A nanobody interface on a Micrococcaceae DUF1330 protein

This site asks a binder to cover nonpolar side chains that lie right beside charged ones, which are costly to take out of water. It belongs to a DUF1330 domain-containing protein from Micrococcaceae and spans a helical face, an adjoining loop and nearby strands. All structures and changes in binding described here are computed predictions, and none has been measured.

Target sequence: MSAYVVVALEVNEEEQFAEYVEKVADSFGLYSVDVLASSSELEMIEGVAPSERIVILRFESPERARSWYSSPEYQRALPLRHAAADTKFMVTVKGLALA

Starting nanobody sequence: QVQLVESGGGLVQPGGSLRLSCVASGFTDGSSIKFFMGWFRQAPGKEREGLSRITLGDDGYTSYSDSVKGRFTISRDNAKNTVYLQMNSLKPEDTAVYYCARLVVDIRTFEFKLYWGQGTQVTVSS

At the start, the binder's CDR3 lays Phe110 and Phe112 on a mostly nonpolar patch around target Phe17, Val21, Ala25 and Phe28. CDR1 and CDR2 meet target Glu22 and Asp26, while framework Phe40 covers the target loop from Leu30 to Ser32. Each candidate is built on the running best, initially this design, and compared with it.

Combining F36R in CDR1 with F110I in CDR3 is predicted to be neutral. Binder Phe36 rests on target Ala25 and Asp26, whereas arginine forms salt bridges with Glu22 and Asp26. Isoleucine at 110 keeps the contacts with target Phe17, Val21 and Arg53 and the backbone hydrogen bond to Ser38, but loses Val11 and Ala18. Both mutations may be tolerated, or a gain may offset a loss. Neither is kept.

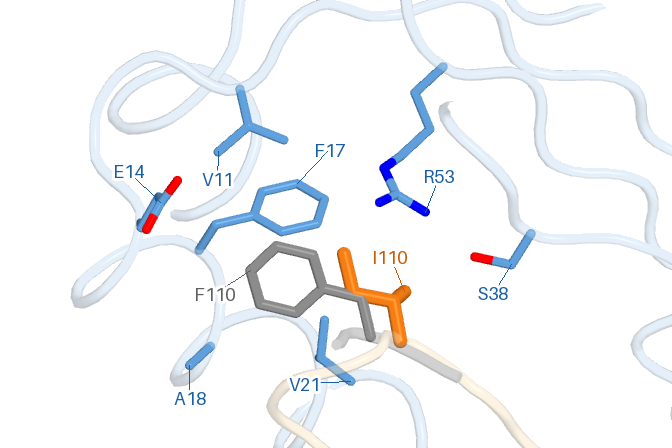
F110I is shown near target Phe17, Val21, Ser38 and Arg53, with the old side chain gray, the new one orange and target residues blue. Only one of the repeated predictions is pictured each time, with dashes for its possible hydrogen bonds; only those that persist from model to model count as bonds in the text.

K34R, in CDR1, gives a better predicted binder. Lysine only lies against target Glu22, while arginine keeps that contact and adds a salt bridge, probably because its longer reach and broad guanidinium group suit the carboxylate. This candidate becomes the running best.

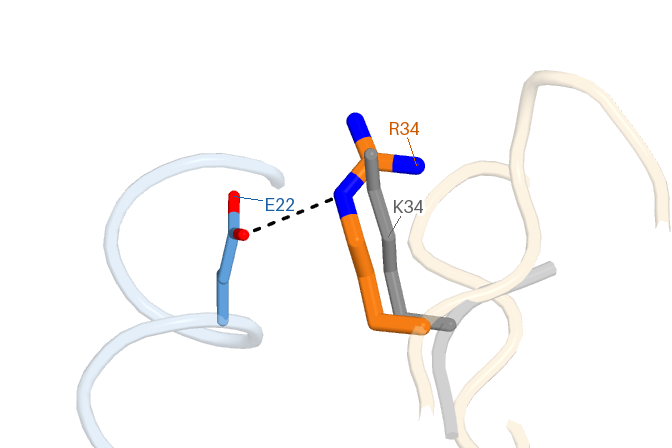
K34R is shown beside target Glu22.

The CDR3 mutation L103N is predicted to be harmful. Leucine sits against target Ala25 and Phe28, but the polar asparagine only grazes Ala25. Binder Phe36 also shifts from target Ala25 and Asp26 toward Phe28 and Gly29. Lost nonpolar contact is a plausible cost in this background, and leucine stays.

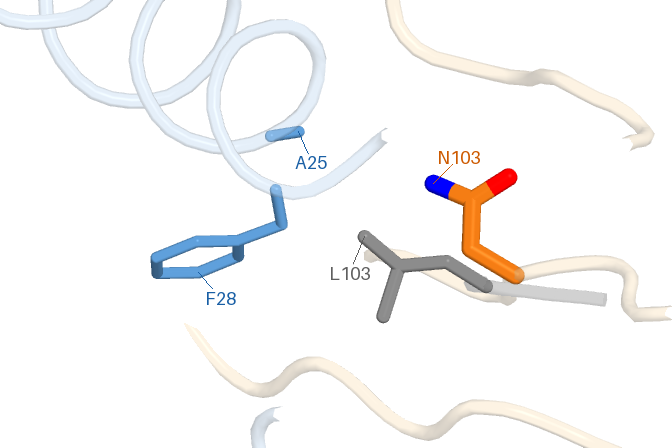
L103N is shown with target Ala25 and Phe28.

With F110G and F112L together in CDR3, the candidate is a far poorer predicted binder. In the running best, Phe110 covers target Phe17, Ala18, Val21 and Arg53, and Phe112 covers target Val21, Val24, Ala25, Phe28 and Val35. The variant cannot be placed reliably on the target. Removing one side chain and shrinking the other probably strips away too much packing, though the two effects cannot be separated.

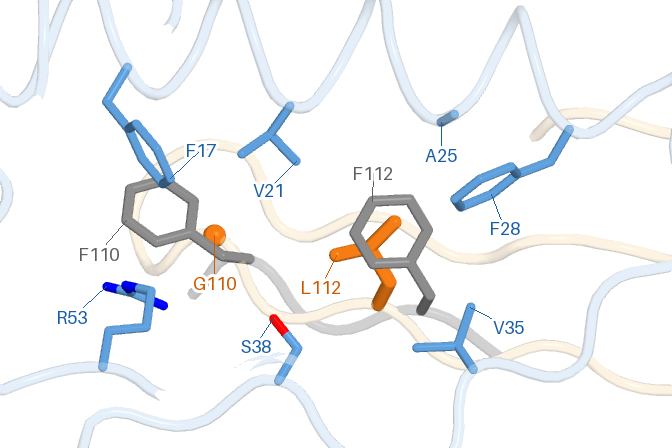
F110G and F112L appear among target Phe17, Val21, Phe28 and Val35.

T55R, in CDR2, is predicted to be deleterious. Threonine scarcely reaches target Asp26. Arginine forms a salt bridge with it, but also brings its positive charge close to target Lys23. That repulsion, perhaps with the cost of immobilizing a long side chain, may outweigh the new pairing.

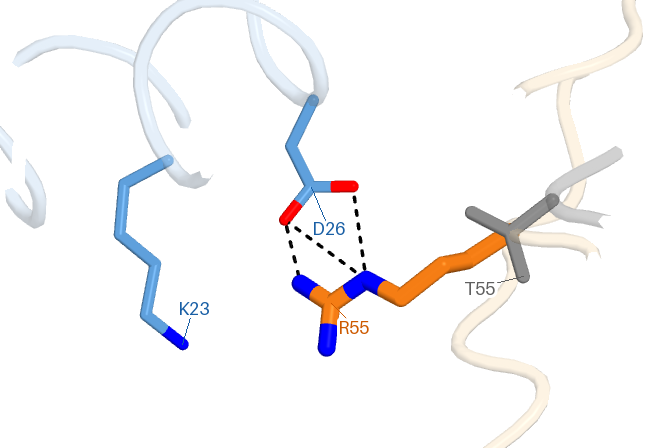
T55R is shown with target Lys23 and Asp26.

R53G, also in CDR2, yields a poorer predicted binder. The binder's Arg53 pairs with target Asp26 and lies along Gly29 and Leu30, while glycine retains only a faint contact with Leu30. Binder Tyr61 picks up a contact with target Asp26 and a hydrogen bond to Arg76, but these apparently cannot replace a residue that supplies both charge and packing.

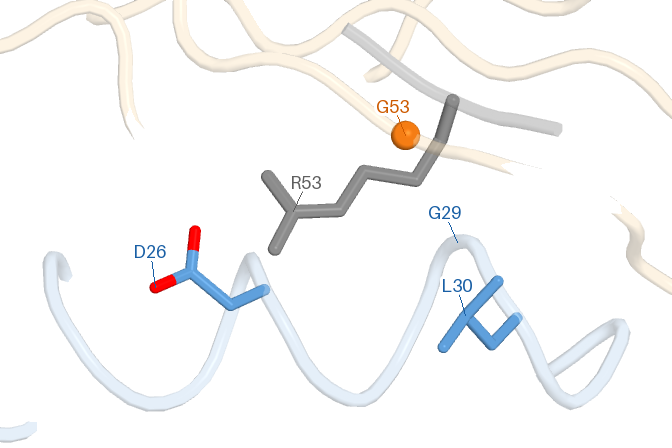
R53G is shown near target Asp26, Gly29 and Leu30.

In CDR1, F36Y is predicted to be harmless, with no clear benefit. The ring stays on target Ala25 and Asp26, and the added hydroxyl forms a hydrogen bond to the backbone of Glu22. Such a bond may merely repay the hydroxyl's lost bonds to water. The running best keeps Phe36.

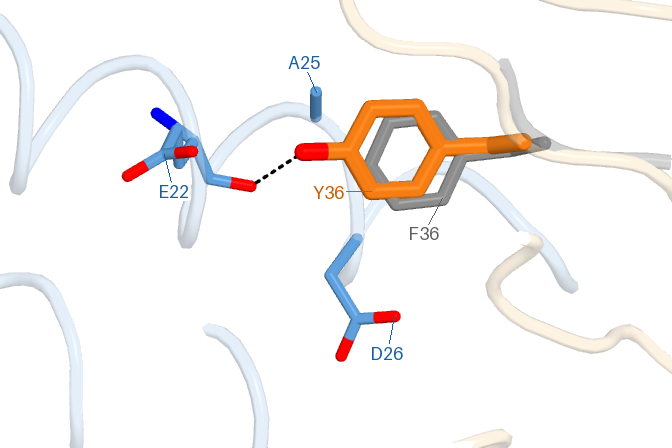
F36Y appears with target Glu22, Ala25 and Asp26.

The CDR3 combination T109K, F110Q and F112P is predicted to be strongly deleterious. Position 109 loses its marginal contact with target Arg53. Gln110 still meets target Phe17, Val21 and Ser38 and forms a hydrogen bond to Arg53, but Pro112 holds only Val35, giving up the helix entirely. Lost nonpolar cover and proline's constraint on the backbone could both contribute.

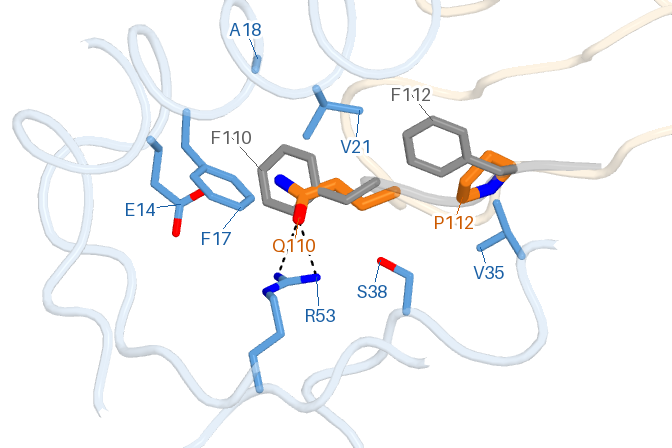
F110Q and F112P are shown with target Phe17, Val21, Val35, Ser38 and Arg53.

I107Y, in CDR3, makes a poorer predicted binder. Isoleucine only brushes target Ala18, Val21 and Glu22, whereas tyrosine presses against them and forms a hydrogen bond to Glu22. Elsewhere some contacts form and others go, including the packing of binder Arg34 on target Glu22 and of binder Val105 on target Ala25. The bulky ring may disturb its neighbors, but the contacts do not clearly explain the result.

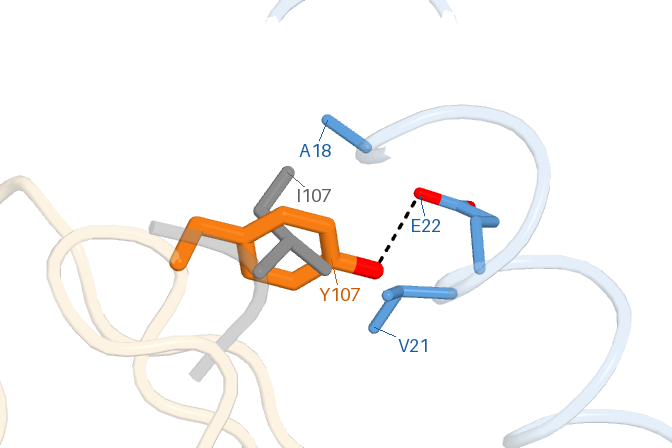
I107Y is shown beside target Ala18, Val21 and Glu22.

Together, I107V, F110M and F112E in CDR3 are predicted to be very harmful. No dependable bound arrangement emerges, so the new contacts are unknown. Glutamate would put a charge where Phe112 meets target Val21, Phe28 and Val35, which cannot compensate for its loss of water. That is a likely cause, although the other mutations may share the blame.

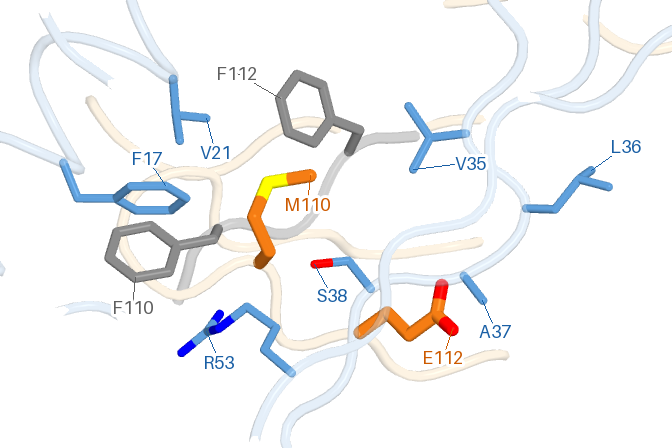
F110M and F112E appear near target Phe17, Val21, Val35 and Arg53.

Pairing F36K in CDR1 with F110K in CDR3 produces a far poorer predicted binder. Its position on the target is uncertain. The earlier arginine and isoleucine pair at these positions is predicted to be neutral, so losing the rings is not a sufficient explanation. More plausibly, lysine at 110 is a poor partner for target Phe17 and Val21.

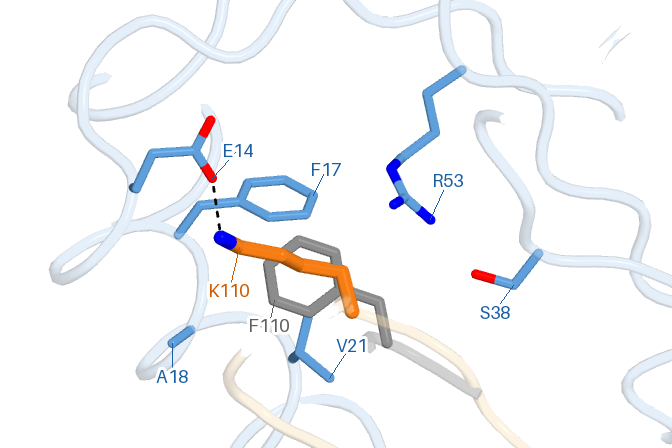
F110K is shown with target Glu14, Phe17, Val21 and Arg53.

F36W in CDR1, with V105L and F112N in CDR3, is predicted to be highly deleterious. The original residues all touch target Ala25, and the variant has no trustworthy modelled complex. Enlarging two of them could crowd the helix, while asparagine offers a polar amide to a nonpolar patch. The running best still carries only K34R.

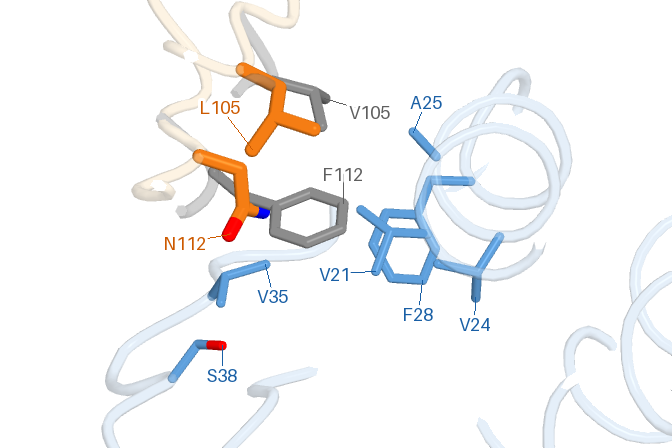
F112N and V105L are laid onto the earlier design's pose, near target Val21, Ala25, Phe28 and Val35.

With Y61S in CDR2 and F112I in CDR3, the candidate is a far better predicted binder. Neither tyrosine nor serine at 61 has a lasting target contact in this comparison. Ile112 keeps target Val21, Val24, Ala25 and Phe28 but lets go of Val35. Among other shifts, binder Ile107 settles on target Ala18 and binder Phe40 on target Gly29. A compact, branched side chain may seat the loop better, but neither mutation is tested alone. Both are carried forward.

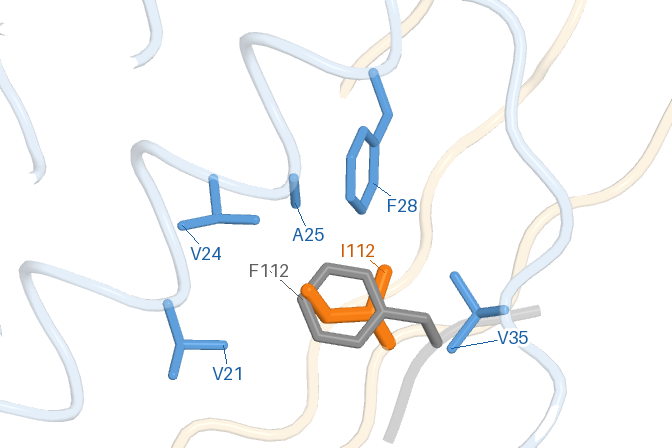
F112I is shown among target Val21, Val24, Ala25, Phe28 and Val35.

On this new running best, L103N is predicted to be deleterious. Asparagine exchanges leucine's packing on target Ala25 and Phe28 for a hydrogen bond to the Ala25 backbone. Here that bond seems too little compensation for the lost nonpolar contact.

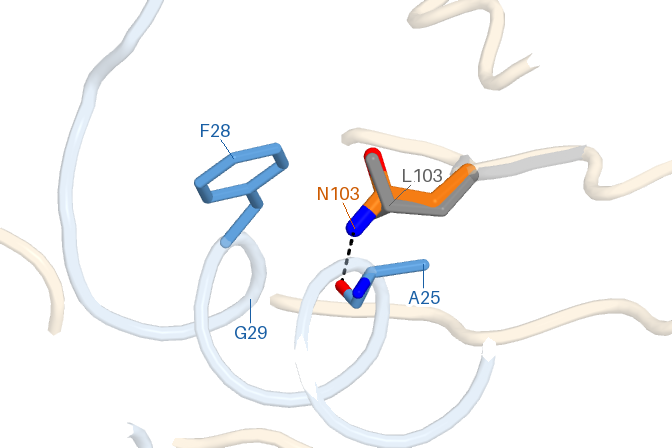
L103N appears beside target Ala25, Phe28 and Gly29.

Combining L103N with T109L in CDR3 gives a far poorer predicted binder. Asn103 makes the same exchange as before, and position 109 keeps its backbone hydrogen bond to target Arg53. Comparison with L103N alone suggests that Leu109 adds a cost in this setting, though its contacts do not show why.

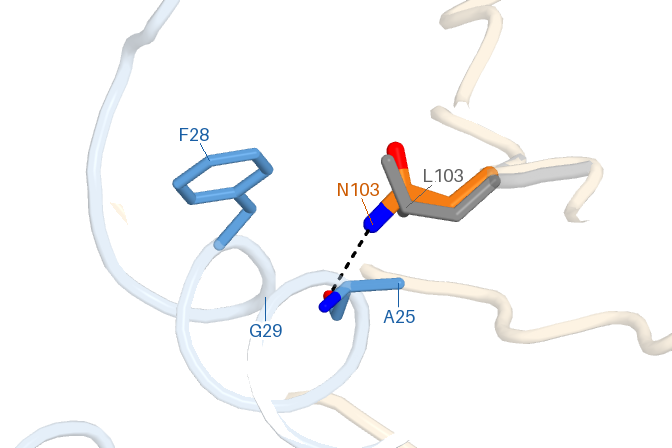
L103N is shown near target Ala25, Phe28 and Gly29.

F36H in CDR1, with I107V and I112F in CDR3, is predicted to be strongly harmful. His36 keeps target Ala25 and Asp26 but loses Glu22, and Val107 only brushes target Ala18 and Glu22, where isoleucine makes firm contact. Phe112 regains target Val35, while binder Phe110 and Leu114 lose target Val11 and Val33 respectively. Looser packing along the helix may be the cost, but no one mutation can be singled out. None is kept.

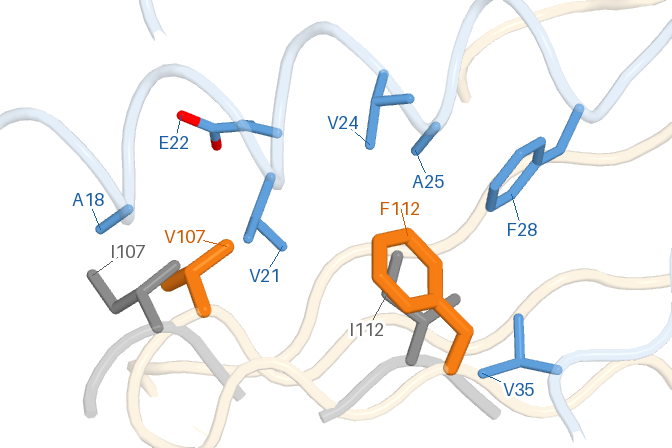
I112F and I107V appear among target Ala18, Val21, Glu22, Phe28 and Val35.

Combining M37S in CDR1 with L103N and T109L in CDR3 gives a better predicted binder. Position 37 has no stable contact with the target before or after. Asn103 only skims target Ala25 and Phe28, and Leu109 trades the backbone hydrogen bond to target Arg53 for a faint touch. Meanwhile binder Val105, Ile112 and Trp116 gain contacts with target Ala25, Val35 and Ser32 respectively, and binder Phe40 and Glu47 lose some packing. Only M37S separates this candidate from the L103N and T109L pair, so it accounts for the reversal in this background, perhaps by changing how CDR3 sits against the nanobody's body. All three mutations are kept.

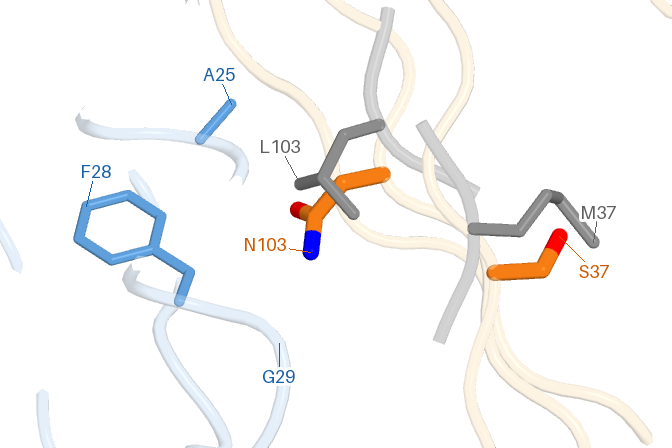
L103N and M37S are shown with target Ala25, Phe28 and Gly29.

This last candidate is the best overall. It carries K34R, M37S, Y61S, L103N, T109L and F112I, and is a far better predicted binder than the start, with a confidently modelled interface.

Final nanobody sequence: QVQLVESGGGLVQPGGSLRLSCVASGFTDGSSIRFFSGWFRQAPGKEREGLSRITLGDDGSTSYSDSVKGRFTISRDNAKNTVYLQMNSLKPEDTAVYYCARNVVDIRLFEIKLYWGQGTQVTVSS

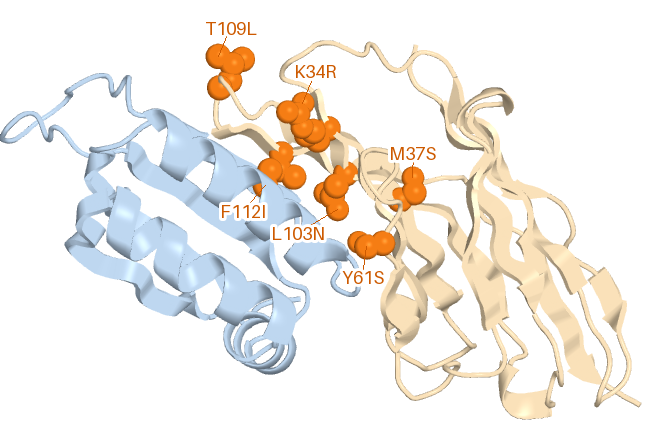
The whole final complex is shown with the target pale blue, the binder pale orange and the side chains that differ from the start as orange spheres.

For this target, the predictions favor nonpolar side chains at binder positions 110 and 112, with phenylalanine over target Phe17, Ala18 and Val21 and isoleucine against target Val21, Ala25, Phe28 and Val35. Beside this patch, they favor arginines at binder positions 34 and 53, paired with target Glu22 and Asp26, and either phenylalanine or tyrosine at 36. Framework Phe40 covers the target loop and binder Glu47 pairs with target Arg64, though neither is varied. Leucine is preferred to asparagine at 103 while binder Met37 is present, so Ser37, Asn103 and Leu109 are best carried as a set, as are Ser61 and Ile112.

The predictions disfavor charged or polar residues, glycine and proline on the nonpolar patch: every candidate with one at 110 or 112 is a far poorer predicted binder, although each has several mutations. They also disfavor arginine at 55, close to target Lys23, and tyrosine at 107. In both cases, a new salt bridge or hydrogen bond appears to be worth less than a good fit with the surrounding residues.